User: How can an antibody grip a patch of small nonpolar side chains and exposed backbone, where both shape and hydrogen bonding need satisfying? The target is a DUF5659 domain-containing protein from the Parcubacteria group.

Target: MTMNQNNKDFRTADLSLTAALCVSGFVVEEMERVSPTRSVFIFQNSAGLQEGVNAYWRGDLRVEPQAFFNQLKTLKARIYER

Starting Fv: VH: EVQLVQSGAEVKKPGSSVKVSCKASGGSFRSSIINWVRQAPGQGLEWMGGINLNVGLANYAQKFQGRVTITADESTSTAYMELSSLRSEDTAVYFCARTDLRNHTGFDIWGQGTMVTVSS VL: QSVLTQPPSASGTPGLRVTISCSGSSSKIGSRYVNWYQHLPGTAPKLLIHSNNERPSGVPDRFSGSKSGTSASLAISGLQSEDEADYYCAALKAISWSSVFGGGTKLTVL

Advisor: The starting design meets the target's Cys22 to Val27 stretch, which runs from helix into loop, with further contacts around Ala47 and Glu51. Every structure and outcome here is computed, and none is measured. Numbering is sequential along each chain; antibody residues carry VH or VL, and unmarked residues are the target's. Each design is compared with the incumbent, the best so far.

User: Are VH Asn52→Ser and VL Tyr33→His together likely to make the antibody stickier?

Advisor: No, likely far less sticky. VH Asn52 hydrogen-bonds to the Cys22 backbone and VL Tyr33 rests against Ala47. The new design has no reliable pose, and neither change can be blamed individually.

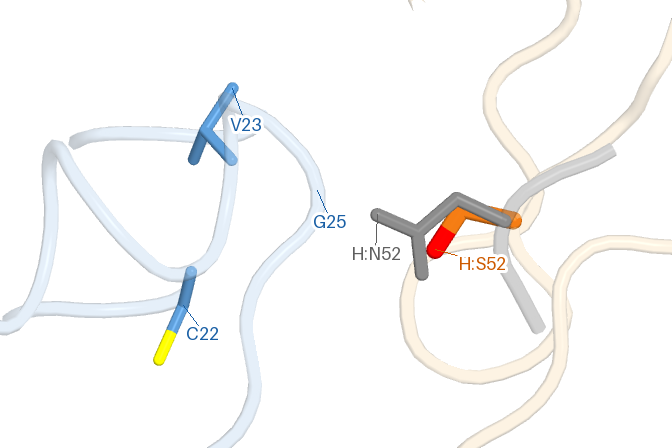
VH Asn52→Ser is overlaid on the earlier pose near Cys22, Val23 and Gly25, with the old side chain gray, the new orange and the target blue. Only one of the repeated predictions is pictured each time, with dashes for its possible hydrogen bonds; the text goes by what most predictions agree on, which may be fewer bonds.

User: Is binding impaired by VH Leu57→Asn?

Advisor: Yes, it is predicted to be impaired. This CDR-H2 residue trades contact with Glu64 for a hydrogen bond to the Val23 backbone. Meanwhile VL Ile95 loses Phe26 and VL Ser96 loses its bond to Ser24, which may outweigh the gain.

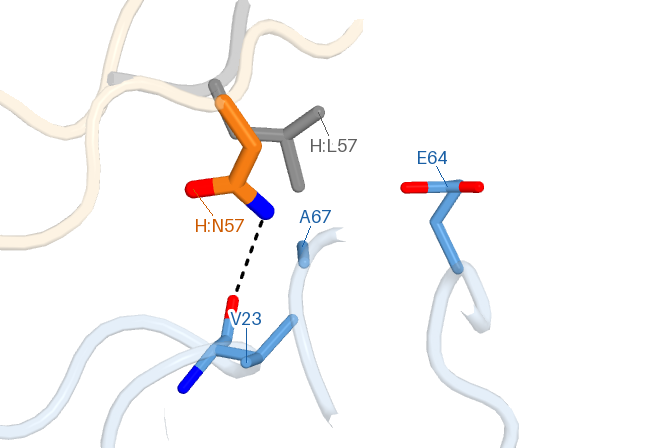
VH Leu57→Asn is shown with Val23, Glu64 and Ala67.

User: What is expected from VH Leu57→Val with VH Arg102→Lys?

Advisor: Binding is likely much impaired. The original residues lie against Glu64 and Val27, respectively. The replacements yield no dependable pose, so the cause stays unresolved.

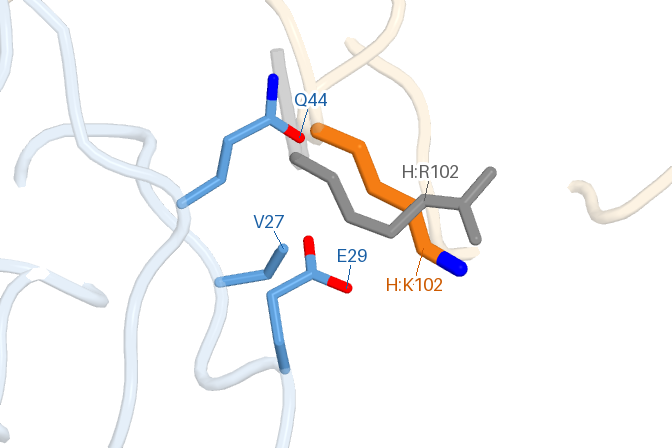
VH Arg102→Lys is shown with Val27, Glu29 and Gln44.

User: Is VH Asn54→Gly enhancing, neutral or detrimental?

Advisor: Strongly detrimental, as modelled. The asparagine only grazes Cys22, Phe26, Val27 and Gln71, yet glycine leaves the pose uncertain. Such faint contacts hardly explain that; perhaps glycine loosens CDR-H2.

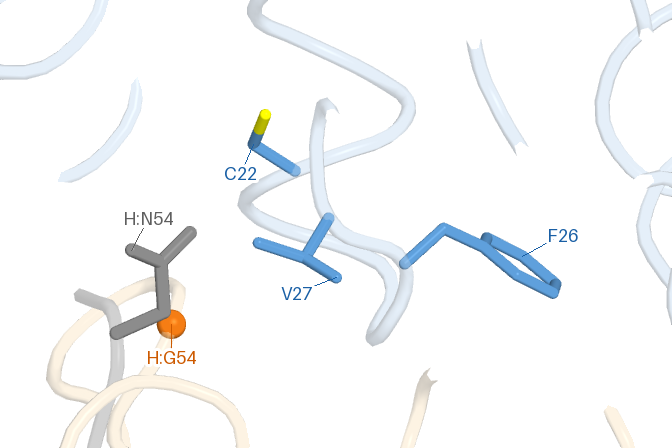
VH Asn54→Gly is overlaid on the earlier pose near Cys22, Phe26 and Val27.

User: Does VL Ser96→Gly strengthen, weaken or preserve binding?

Advisor: It strengthens it, by this prediction, and becomes the incumbent. Both residues bond backbone to backbone with Ser24, so contacts don't explain the gain. Glycine may let CDR-L3 make that bond with less strain.

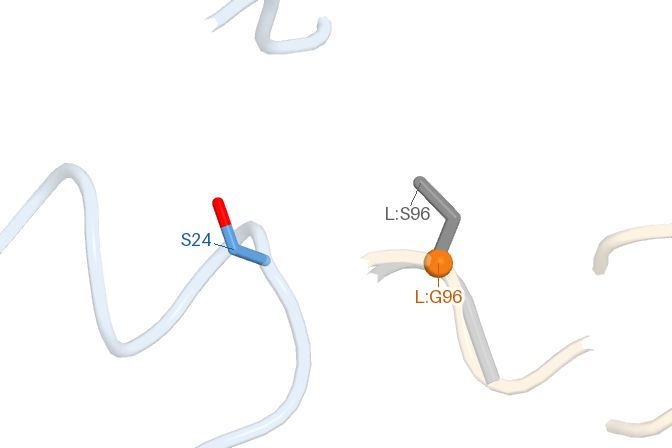
VL Ser96→Gly is shown with Ser24.

User: Does VH Arg102→Asn sacrifice binding strength?

Advisor: Yes, predicted strength falls. Asparagine keeps this CDR-H3 position against Val27, so arginine's length or charge may be what is missed.

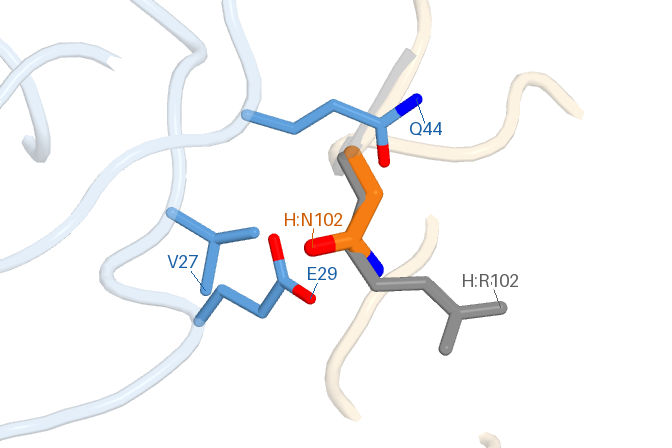
VH Arg102→Asn is shown with Val27, Glu29 and Gln44.

User: Is VH Arg102→Gln likely to make it stickier?

Advisor: No, likely far less sticky. The Val27 contact survives, while VL Tyr33 swaps its Ala47 contact for a bond to the Gly48 backbone. Glutamine is longer than asparagine but fares worse, so a little extra reach apparently cannot replace arginine.

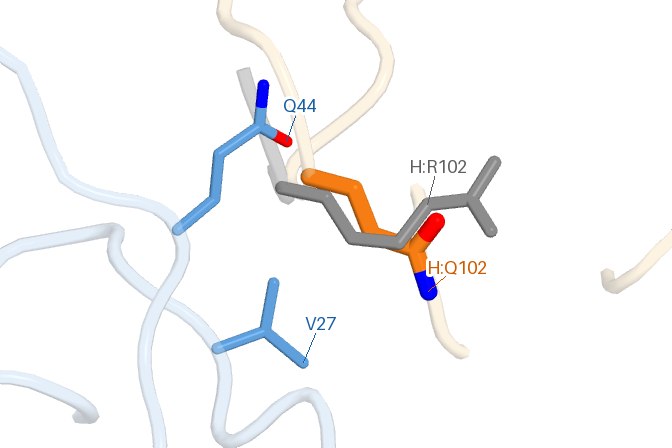
VH Arg102→Gln is shown with Val27 and Gln44.

User: Is binding impaired by VH Leu57→Asn with VL Ala94→Val?

Advisor: Not at all; predicted binding is enhanced, and both changes enter the incumbent. VH Asn57 again exchanges Glu64 for the Val23 backbone. VL Val94 keeps alanine's Phe26 contact and adds Ala47 and Gly48. VH Arg102 gains Glu29 and bonds through its backbone to Ser46, though VH Val55 leaves Gln71. Valine plausibly fills spare room, but the earlier VH Asn57 design also lacks VL Gly96, so the credit cannot be assigned.

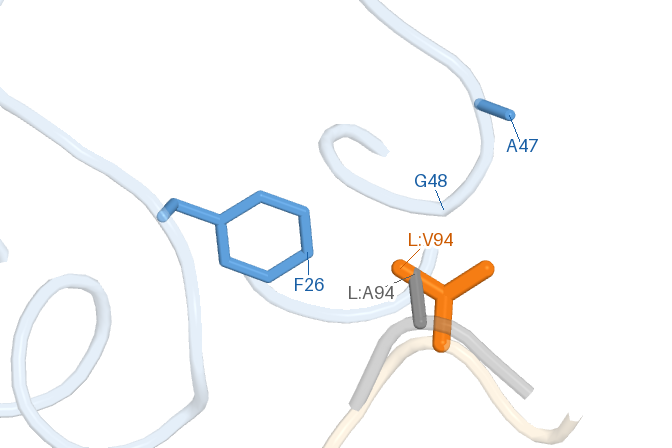
VL Ala94→Val is shown with Phe26, Ala47 and Gly48.

User: What is expected from VH Leu101→Ala?

Advisor: Binding is likely improved, making this the incumbent. Leucine presses on Gly25 and Val27, whereas alanine only skims that loop, and VL Tyr33 gains a bond to the Gly48 backbone. Removing bulk may let the surrounding residues seat better.

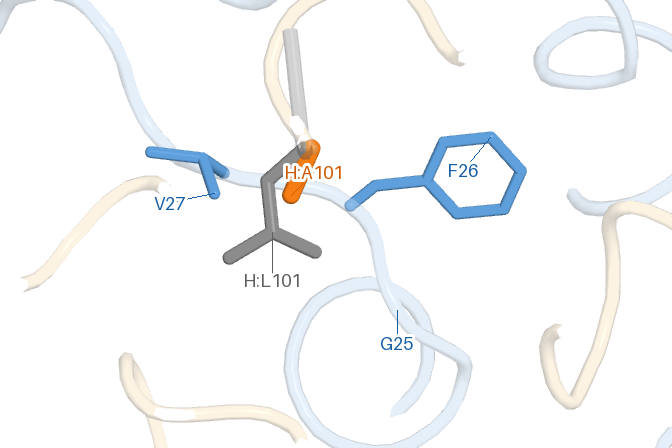
VH Leu101→Ala is shown with Gly25, Phe26 and Val27.

User: How would you classify VL Gly96→Asn?

Advisor: Detrimental, in the prediction. The backbone bond to Ser24 fades to a light touch. New contacts form with Gly25 and Leu61, but the bonds to Ser46 and Gly48 go, as does VL Val94's contact with Ala47. With serine also trailing glycine, this position seems to prefer no side chain.

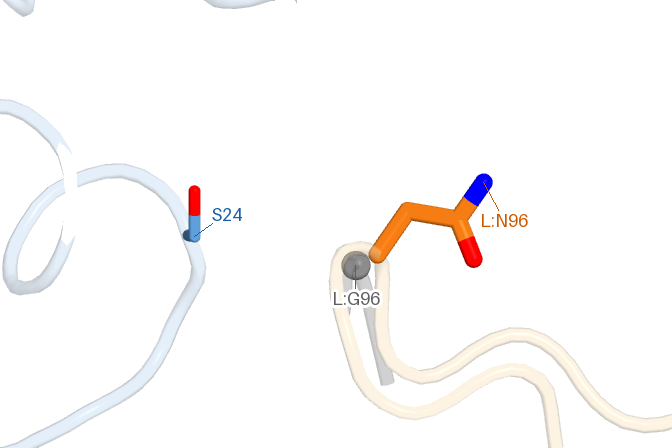
VL Gly96→Asn is shown with Ser24.

User: What is your estimate for VH Ser31→Arg?

Advisor: Predicted binding is preserved, and the incumbent stays. In CDR-H1, serine's Val27 contact gives way to a salt bridge with Glu29 and a hydrogen bond to its backbone. The cost of desolvating and immobilizing arginine may cancel the benefit.

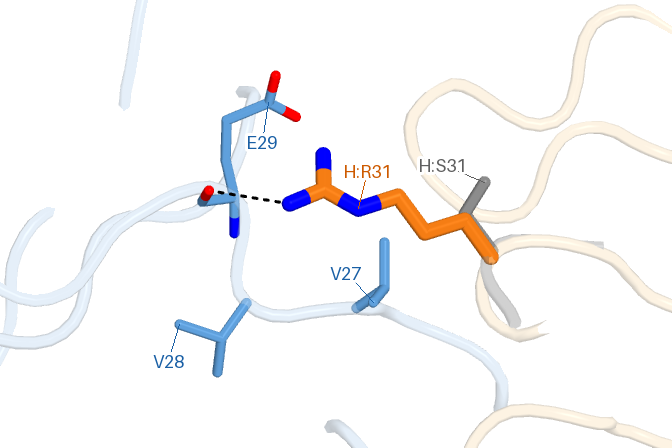
VH Ser31→Arg is shown with Val27, Val28 and Glu29.

User: Does VH Arg102→Trp sacrifice strength?

Advisor: Yes, heavily, as computed. Arginine contacts Val27, Glu29 and Ser46, while tryptophan gives no trustworthy pose. A rigid, uncharged ring is probably a poor substitute for a flexible cation beside Glu29.

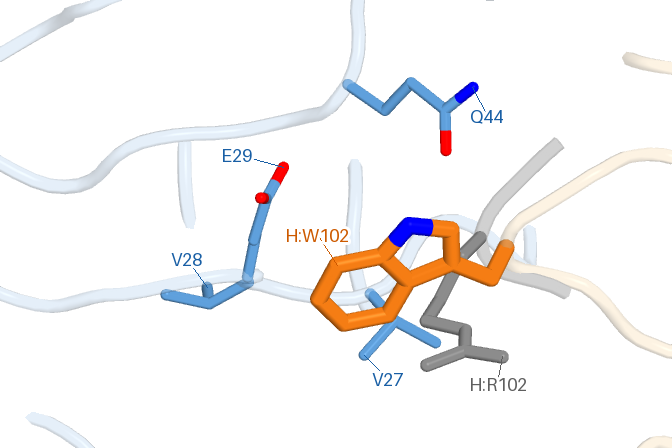
VH Arg102→Trp is shown with Val27, Val28, Glu29 and Gln44.

User: Are VH Asn57→Val and VL Ile95→Asn likely to make it stickier?

Advisor: No, likely much less sticky. VH Val57 loses the Val23 hydrogen bond and only brushes Ala67. VL Asn95 gives up isoleucine's close fit against Phe26, Glu51 and Gly52. Other contacts with Val23, Ser46 and Ala47 also disappear. Either change could be responsible.

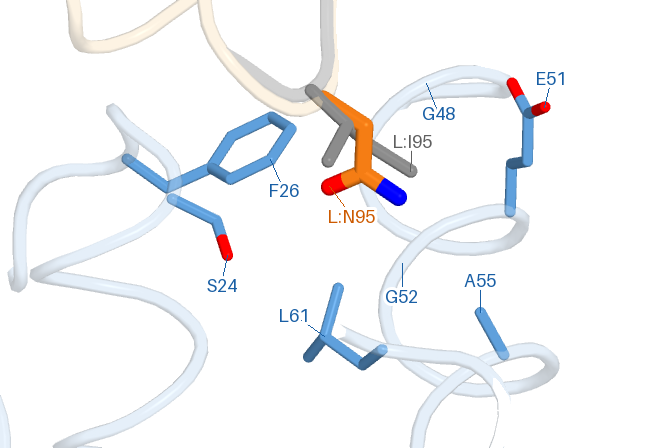
VL Ile95→Asn is shown with nearby residues including Phe26, Glu51 and Gly52.

User: Is binding impaired by VL Ile95→Val?

Advisor: No, it is expected to be preserved, and the incumbent keeps isoleucine. Valine loses Gly52 but holds Phe26 and Glu51, suggesting that a branched nonpolar side chain suffices even one carbon shorter.

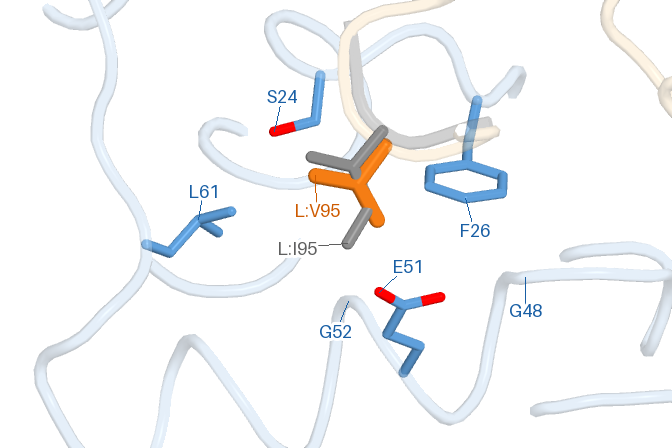
VL Ile95→Val is shown with nearby residues including Phe26, Glu51 and Gly52.

User: What is expected from VL Val94→Phe?

Advisor: Binding is likely impaired. The ring keeps Gly48 and reaches Glu51 but abandons Phe26 and Ala47. Despite some gains elsewhere, VL Ile95 also loses Phe26 and VH Arg102 loses Ser46. Phenylalanine seems too large for valine's niche.

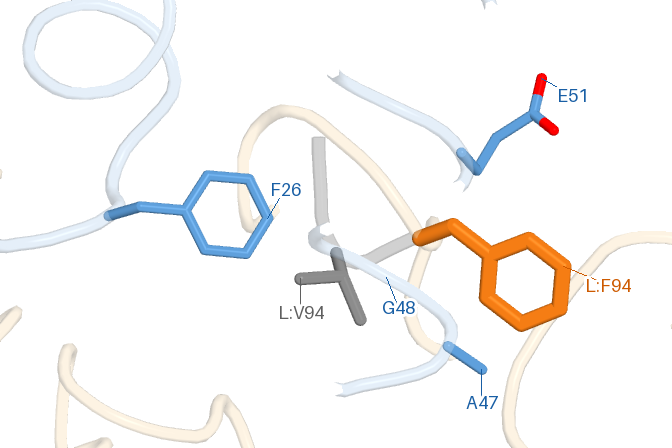
VL Val94→Phe is shown with Phe26, Ala47, Gly48 and Glu51.

User: Is VH His104→Tyr enhancing, neutral or detrimental?

Advisor: It is predicted to be strongly detrimental. Tyrosine retains histidine's bond to the Gly25 backbone and its Phe26 contact, and lies closer against Gly25. However, the VH Arg102 bond to Ser46 and the VL Tyr33 bond to Gly48 vanish. The larger ring may push those neighbors away.

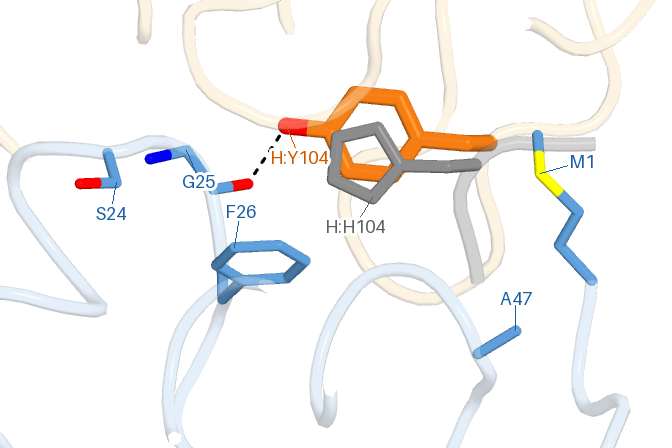
VH His104→Tyr is shown with nearby residues including Ser24, Gly25 and Phe26.

User: Does VH Asn52→Phe strengthen, weaken or preserve binding?

Advisor: It preserves it, by this prediction, so the incumbent stands. The Cys22 hydrogen bond is replaced by ring contacts with Gly25, Phe26 and Val27, and several other contacts reshuffle. Nonpolar burial apparently compensates for the lost bond.

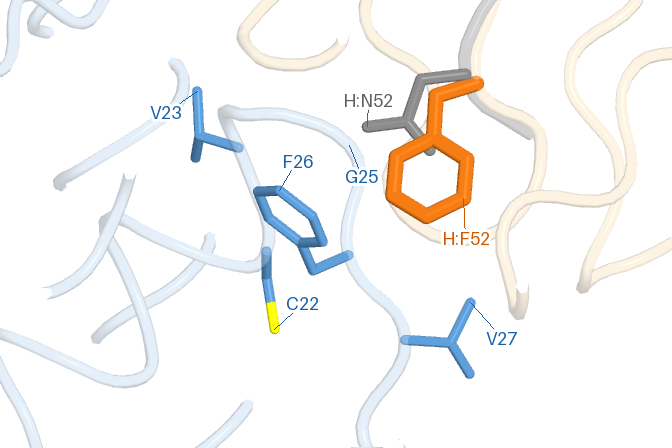
VH Asn52→Phe is shown with Cys22, Val23, Gly25, Phe26 and Val27.

User: Does VH Asn103→Ser sacrifice strength?

Advisor: No, predicted strength is preserved, and the incumbent is retained. Both residues sit at the fringe of Gln44, Ser46 and Ala47, probably contributing little.

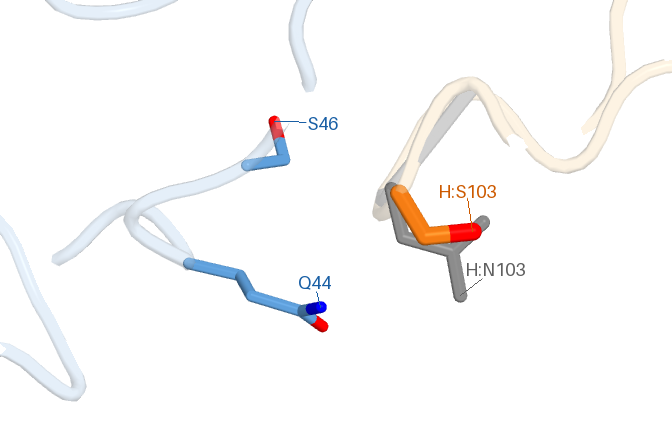
VH Asn103→Ser is shown with Gln44 and Ser46.

User: Which design is best overall?

Advisor: The one carrying VH Leu57→Asn, VH Leu101→Ala, VL Ala94→Val and VL Ser96→Gly. Its predicted binding is far better than the starting design's, with a confidently modelled interface.

Its sequence: VH: EVQLVQSGAEVKKPGSSVKVSCKASGGSFRSSIINWVRQAPGQGLEWMGGINLNVGNANYAQKFQGRVTITADESTSTAYMELSSLRSEDTAVYFCARTDARNHTGFDIWGQGTMVTVSS VL: QSVLTQPPSASGTPGLRVTISCSGSSSKIGSRYVNWYQHLPGTAPKLLIHSNNERPSGVPDRFSGSKSGTSASLAISGLQSEDEADYYCAALKVIGWSSVFGGGTKLTVL

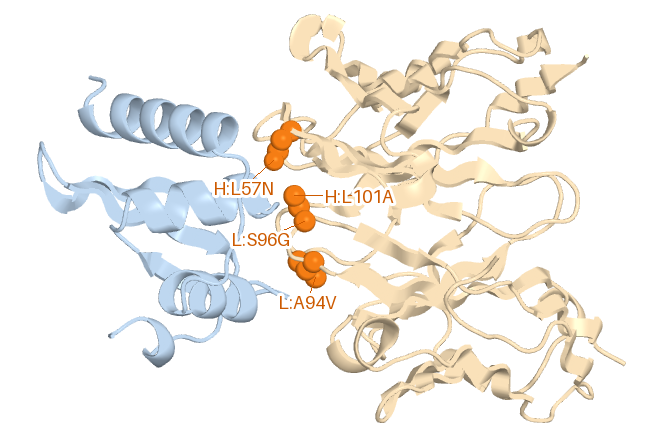
The final complex shows the target in pale blue, the antibody in pale orange and the changed side chains as orange spheres.

User: What does this target want from a binder?

Advisor: The predictions favor hydrogen bonds to its backbone, surrounded by modestly sized nonpolar groups. VH Asn52, VH Asn57, VL Gly96, VH His104 and VL Tyr33 bond to Cys22, Val23, Ser24, Gly25 and Gly48, respectively, although VH Asn57 appears in an improved design only alongside VL Val94 and VL Gly96. Around Phe26, they favor valine at VL 94 and isoleucine or valine at VL 95. They also favor arginine at VH 102 beside Val27 and Glu29, histidine at VH 104, alanine at VH 101 and glycine at VL 96.

VH 31, 52 and 103 allow some latitude. The predictions argue against replacing VH Arg102, trimming VH Asn54 to glycine, or putting larger rings at VL 94 and VH 104. A new contact seems to help only when the neighboring ones can stay in place.